User: What surface does this nanobody cover on its target, a DUF721 domain-containing protein from Candidatus Falkowbacteria?

Target: MIYMQLFSDILSKYVKKTGLMKSVEASMVVEFVNSWFVAEWGEMMKTEAKAMSLKNDLLTIACMSSVAANEIKLREKLLLVTVNEKFGENTITHIKFML

Starting nanobody: QVQLQESGGGLVQAGGSLRLSCAASGSNISGYTMGWYRQAPGKQRELVAVIGKRSIVYADSVKGRFTISRDNAKNTVYLQMDSLRPEDTAVYYCNALNLDYPSGAYWGQGTQVTVSS

Predicted structure:
């Protein structure tokens, strides 16, 4: 029982780190972040910022203004910890903001 | 939904200690990433510490002096602040982000900490 649980934990981390589910997990992460923008600021946020991609551990966010970027940056660490606990350690380690 | 109320701020001499509390209501904080931020006069709000279920992150300026903790049974997050300096003077805000569902971040109203030399 304990051995089976530890093996399952190791396999899950290996799959996430090797990227075997990389494309599916990346789209789920991007969708989570975009849904969070709408939940935080409402539907109008769709025209102010969009998470574009997660490539390896780099999340790219396109922002239409420095105001939108600064609002997201204020919450950056809270978001990173949340995503990495939800989707796995080191899912996002860096965010790139494109103005 | 969760409401957050900070307490424990006040005036303290440099080198002293304070413990801030962030009492949550409306939801159990076990499902949230919790954080402390601060804003000094004339400065932007900045991160102090964030605590998830298994991870803790500190700002470099407070590492070794501040300790974030959570007590899920009391639905409360704490910030133990030791070796306080005048530059730690700020309004301290608690916040929360849901781990399971995309929701907006929740913020408390803040508590003033003033460190005199």
């Amino acid at each position: 029982m304990i051995y089976m649980q530890l093996f399952s934990d190791i396999l899950s981390k290996y799959v996430k780190k090797t990227g075997l589910m990389k494309s599916v997990e990346a789209s789920m992460v991007v969708e989570f972040v975009n849904s969070w923008f709408v939940a935080e600021w409402g539907e109008m946020m769709k025209t102010e910022a969009k998470a574009m991609s997660l490539k390896n551990d780099l999340l790219t966010i396109a922002c239409m203004s420095s105001v939108a970027a600064n609002e997201i940056k204020l919450r950056e660490k809270l978001l990173l910890v949340t995503v990495n606990e939800k989707f796995g350690e080191n899912t996002i380690t860096h965010i790139k903001f494109m103005l | 939904q969760v409401q957050l109320q900070e307490s424990g701020g006040g005036l303290v001499q440099a080198g002293g200690s304070l413990r801030l509390s962030c009492a949550a209501s409306g939801s159990n904080i076990s499902g949230y990433t919790m954080g402390w931020y601060r804003q000094a006069p004339g400065k932007q709000r900045e991160l102090v510490a964030v605590i998830g279920k298994r991870s803790i992150v500190y700002a470099d300026s407070v590492k070794g002096r501040f300790t974030i903790s959570r007590d899920n049974a009391k639905n409360t997050v704490y910030l133990q602040m030791d070796s306080l300096r005048p530059e730690d003077t700020a309004v301290y805000y608690c916040n929360a982000l849901n781990l399971d569902y995309p929701s907006g971040a929740y913020w408390g109203q803040g508590t003033q900490v003033t460190v005199s030399s």

Reply: It covers a helical surface where the target's hydrophobic F32, W36, L78 and V81 lie among charged E40, K77, E85 and K86. All structures and binding effects here are computed from modelled interfaces, not measured. Numbering runs sequentially along each chain, not by an antibody scheme.

User: Identify the impact of T33R/L97I on the nanobody's binding strength.

Reply: Predicted binding strength increases. In CDR1, T33 packs against target L78 and V81 and hydrogen-bonds to T82, whereas R33 forms a salt bridge with target E40. In CDR3, residue 97 trades target W36, L78, L79 and T82 for A39. The whole binder shifts, so neither change earns the credit alone. This mutant becomes the parent sequence.

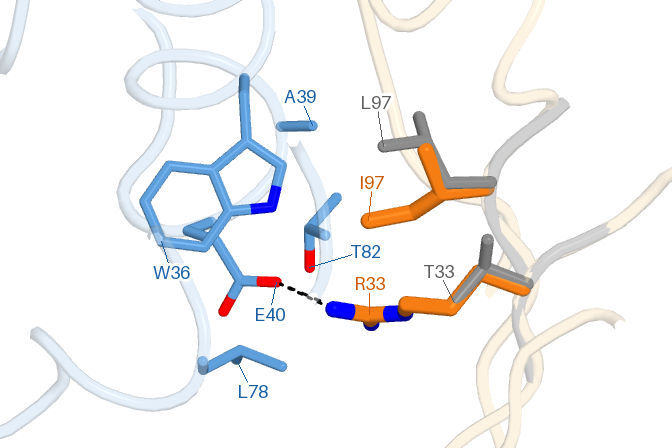
T33R/L97I near target W36, A39, E40, L78 and T82, with the old binder overlaid on the new pose, old side chains gray, new ones orange and target residues blue. In every panel, a dashed line is a polar contact in that particular model; some don't hold up in repeat predictions, and the text doesn't count them.

User: Consider R33V/L99R. Does it raise, lower, or preserve binding?

Reply: It is predicted to preserve it. The pose moves, and V33 gives up the E40 bridge to rest against target L78, V81 and T82. In CDR3, R99 leaves target F32 and bridges to E85, so one charge pair may replace another. The parent sequence stays.

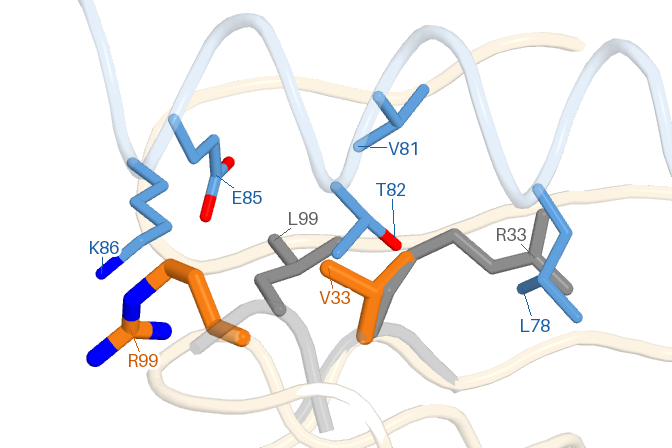
R33V/L99R near target L78, V81, T82, E85 and K86, with the old binder overlaid on the new pose.

User: Does R33W/D100R strengthen the binder's hold?

Reply: No, predicted binding gets much weaker. The binder's R33 and CDR3 residue D100 pair with target E40 and K86, and both charge matches disappear. The mutant cannot be placed reliably, so that explanation remains an inference.

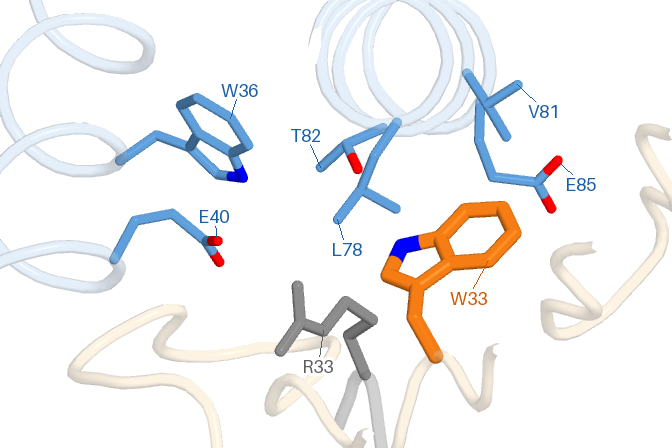
R33W near target W36, E40, L78, V81, T82 and E85.

User: Tell me whether G31L/I97L/A105S affects binding.

Reply: It doesn't appear to in the predictions. CDR1 position 31 has no stable contact either way. In CDR3, L97 only grazes target W36, A39 and T82, and S105 brushes A39 as alanine does. The changes are not kept.

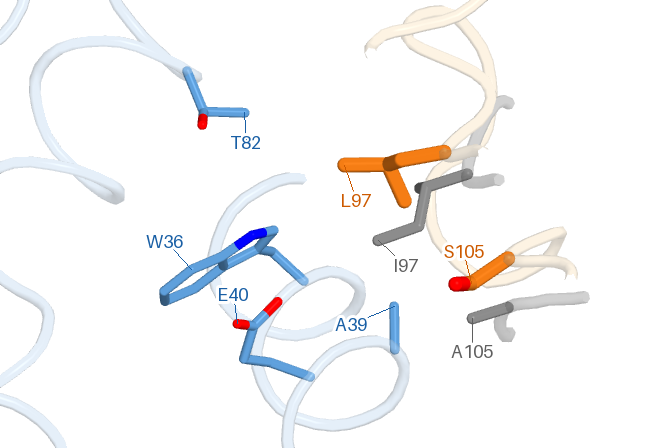
I97L and A105S near target W36, A39, E40 and T82.

User: Estimate whether G52V/S55H improves, impairs, or maintains binding.

Reply: It is expected to impair it. Both new CDR2 side chains lean on target E85, but binder residues 53, 54 and 55 lose their backbone hydrogen bonds to it. The added packing apparently fails to compensate.

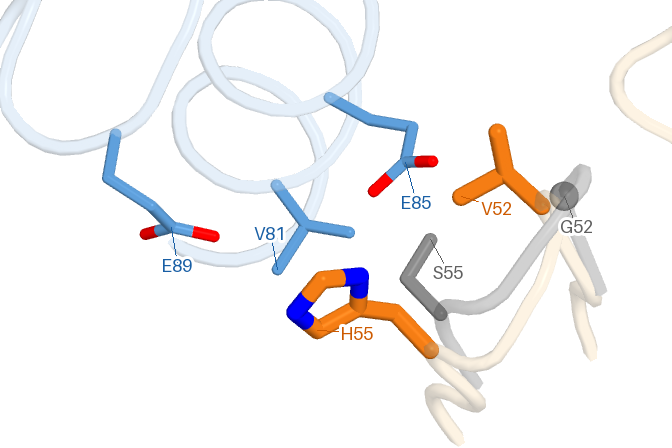
G52V/S55H near target V81, E85 and E89.

User: Is the G52Y mutant predicted to bind more strongly?

Reply: Yes, it appears to. Glycine scarcely reaches target E85, while tyrosine lies against T82, E85 and K86. The ring's broad contact probably outweighs the backbone bonds to E85 lost at binder positions 53 and 55. G52Y joins the parent sequence.

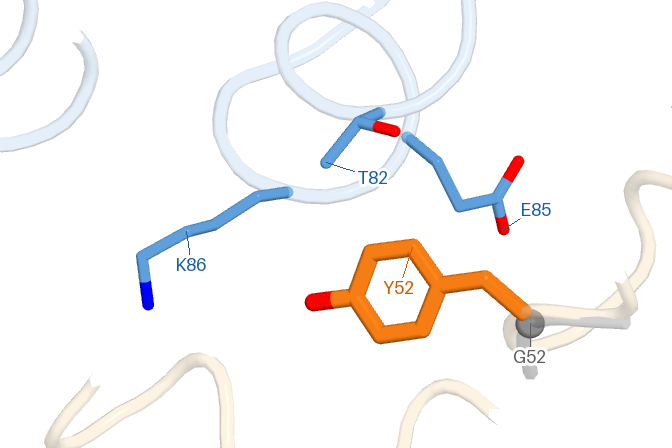
G52Y near target T82, E85 and K86.

User: What impact does I97L/D100N have?

Reply: Predicted binding strength decreases sharply. Packing against target A39 fades to glancing contact with W36 and A39, and neutral N100 offers target K86 a hydrogen bond instead of a salt bridge. Since an earlier mutant tolerates I97L, the lost charge is the likelier cause.

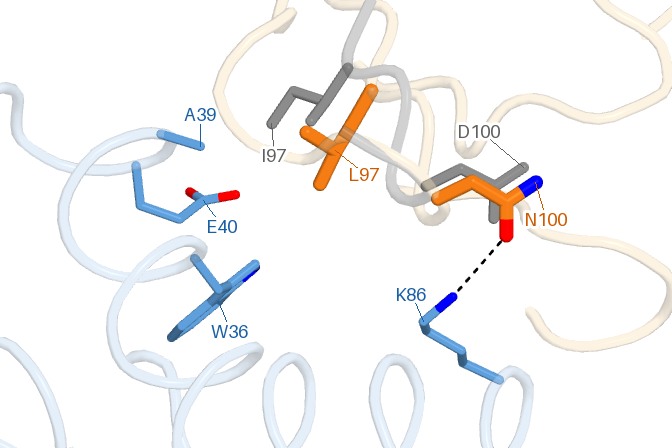
I97L/D100N near target W36, A39, E40 and K86.

User: Does V50Y/P102I raise, lower, or preserve binding?

Reply: It lowers predicted binding greatly. In the parent sequence, CDR2's V50 meets target L78, and CDR3's P102 meets target F32 and S35. Tyrosine may crowd the interface and losing proline may loosen the loop, but there is no trustworthy pose to check.

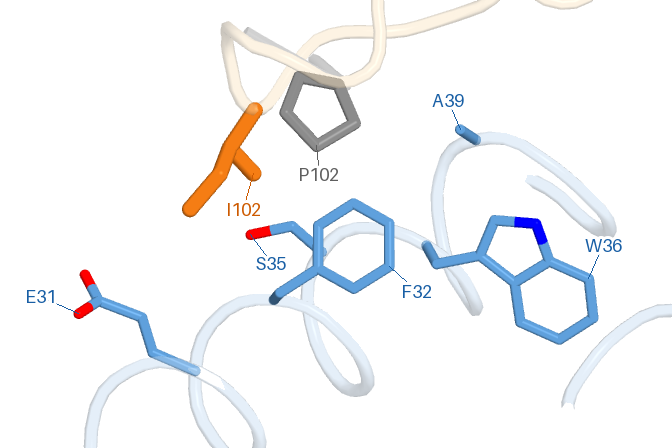
P102I overlaid on the parent's pose, near target E31, F32, S35, W36 and A39.

User: Does Y52M/K53R/S103A strengthen binding?

Reply: Yes, it strengthens modelled binding. Flexible M52 covers target V81, T82 and E85, leaving K86. Binder residues 53 and 55 regain backbone bonds to E85, while A103 in CDR3 loses a faint contact with target V38. CDR2 may benefit from combining packing with hydrogen bonding. All three changes carry forward.

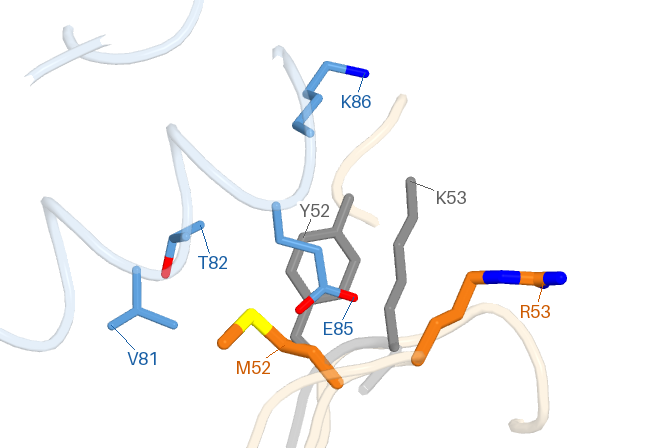
Y52M and K53R near target V81, T82, E85 and K86.

User: Tell me whether R54N/D100L affects binding.

Reply: It seems to: predicted binding weakens greatly. N54 in CDR2 still hydrogen-bonds to target E85, but L100 hardly reaches target K86 and cannot pair with its charge. The missing salt bridge is again a suspect, though not isolated.

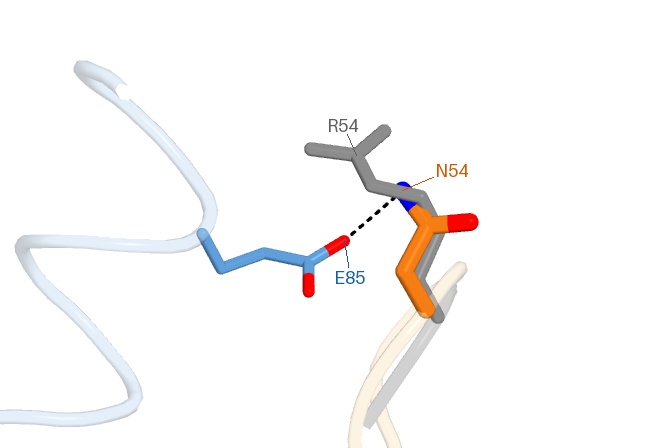
R54N beside target E85.

User: Estimate whether N98L/G104P improves, impairs, or maintains binding.

Reply: It likely improves it, by prediction. Neither CDR3 position touches the target steadily, before or after. Nearby, binder P102 gains target W36, and A103 gains V38 and a backbone bond to S35, although binder M52 and L99 lose some packing. Proline may help set the loop's shape. Both changes enter the parent sequence.

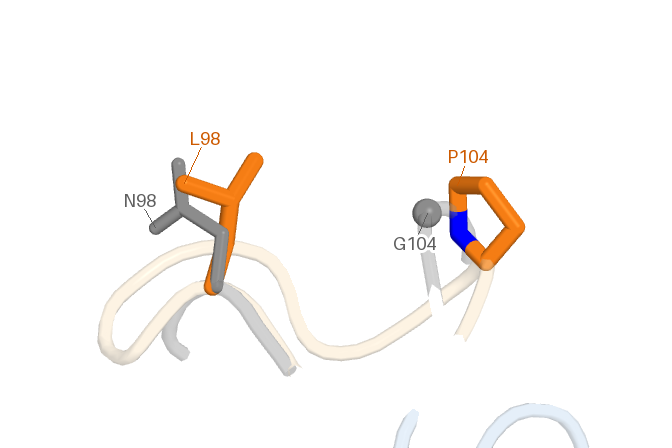
N98L/G104P, with no target residue close enough to draw.

User: Is M52G/R53N predicted to bind more strongly?

Reply: No, it appears to bind far more weakly. N53 keeps the backbone bond to target E85, but glycine has no side chain to cover V81 and T82. Binder S55 also loses its backbone bond to E85, and P102 leaves target F32 and S35.

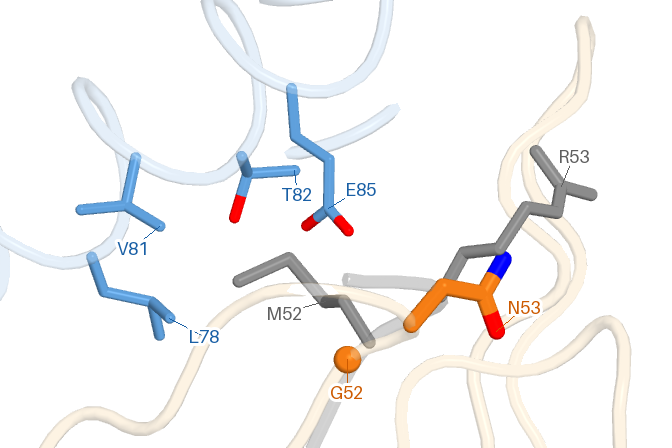
M52G/R53N near target L78, V81, T82 and E85.

User: Identify the impact of M52G/A105S.

Reply: Computed binding strength drops steeply. S105 adds a hydrogen bond to the backbone of target A39, yet position 52 again abandons target V81 and T82. Two large losses sharing M52G suggest that this packing matters.

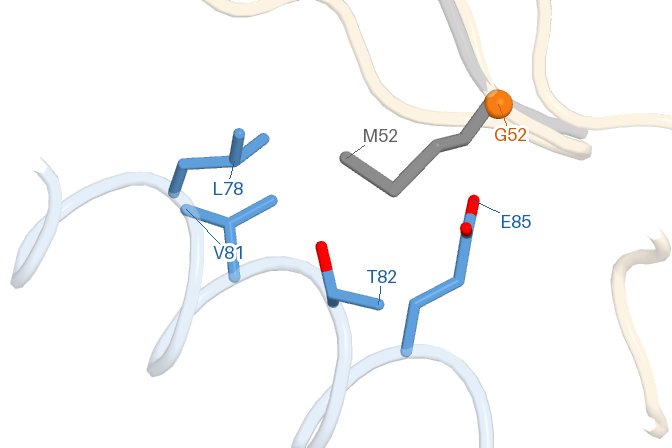
M52G near target L78, V81, T82 and E85.

User: Consider M52Y. Does it raise, lower, or preserve binding?

Reply: It lowers predicted binding greatly. Tyrosine rests on target E85 instead of V81 and T82, and binder R53 and R54 lose their backbone bonds to E85. Tyrosine beats glycine in an earlier parent sequence, but here its rigid ring seems to fit much worse than methionine.

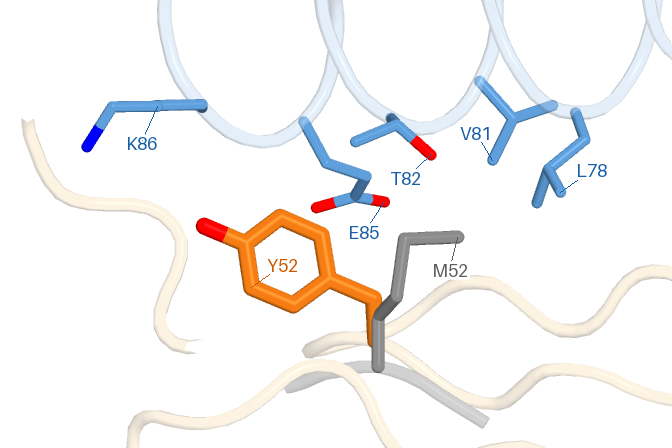
M52Y near target L78, V81, T82, E85 and K86.

User: Does M52I/D100Y strengthen the hold?

Reply: No, modelled binding gets weaker. I52 retains target V81 and T82 and adds E85, while Y100 has only a backbone bond to target K86. Losing that salt bridge may outweigh a new one between binder D60 and target K77.

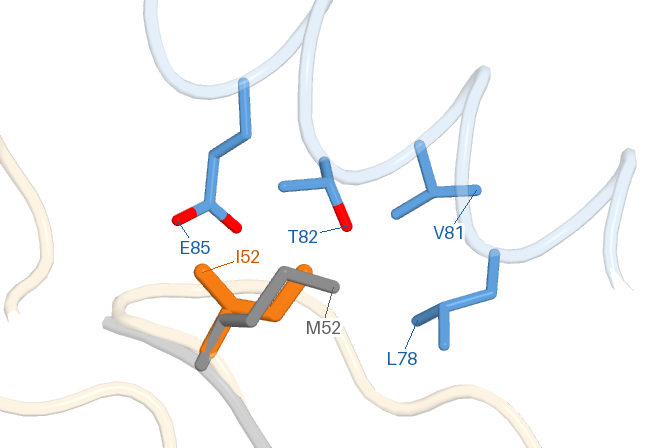
M52I near target L78, V81, T82 and E85.

User: Tell me whether V50M/R54I affects binding.

Reply: It seems to: predicted binding weakens substantially. M50 still meets target L78. I54 keeps its own backbone bond to target E85 but loses arginine's bond to that residue's backbone, and binder V57 leaves target K77. These modest differences don't fully explain the drop.

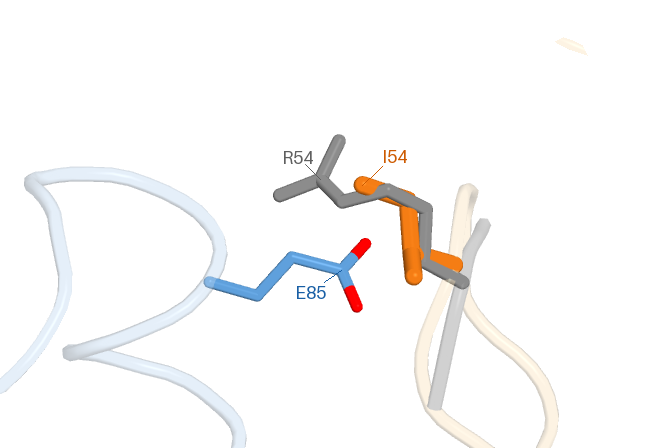
R54I beside target E85.

User: Which design is best overall?

Reply: The one carrying T33R/G52M/K53R/L97I/N98L/S103A/G104P. It is predicted to bind far better than the start, with a confidently modelled interface.

Final sequence: QVQLQESGGGLVQAGGSLRLSCAASGSNISGYRMGWYRQAPGKQRELVAVIMRRSIVYADSVKGRFTISRDNAKNTVYLQMDSLRPEDTAVYYCNAILLDYPAPAYWGQGTQVTVSS

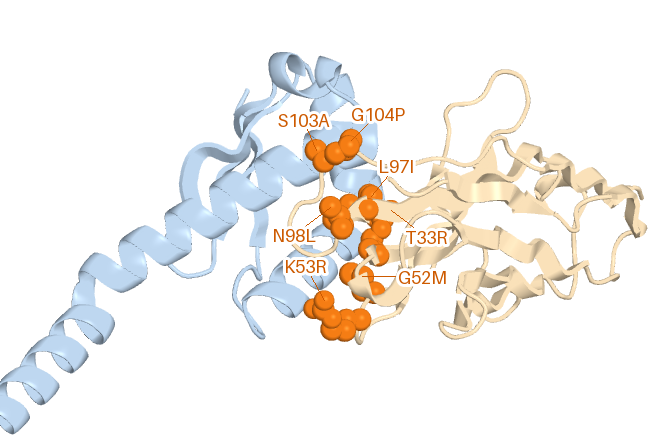
The final complex, with the target pale blue, the binder pale orange and side chains that differ from the start as orange spheres.

User: What does this target want from a binder?

Reply: The predictions favor complementary charges around a hydrophobic center. Binder D100 pairs with target K86, and every mutant replacing it fares worse, though always alongside another change. Binder R33 pairs with target E40, although valine there with arginine at 99 does comparably.

In CDR2, they favor flexible, nonpolar methionine at 52 over target V81 and T82, compact V50 against target L78, and a backbone at 53 to 55 that hydrogen-bonds to target E85. In CDR3, they favor P102 against target F32, S35 and W36, and nonpolar I97, A103 and A105 around target A39, perhaps supported by L98 and P104.

They argue against removing the negative charge at 100, replacing M52 with glycine or tyrosine, and, less certainly, enlarging V50 or replacing R54.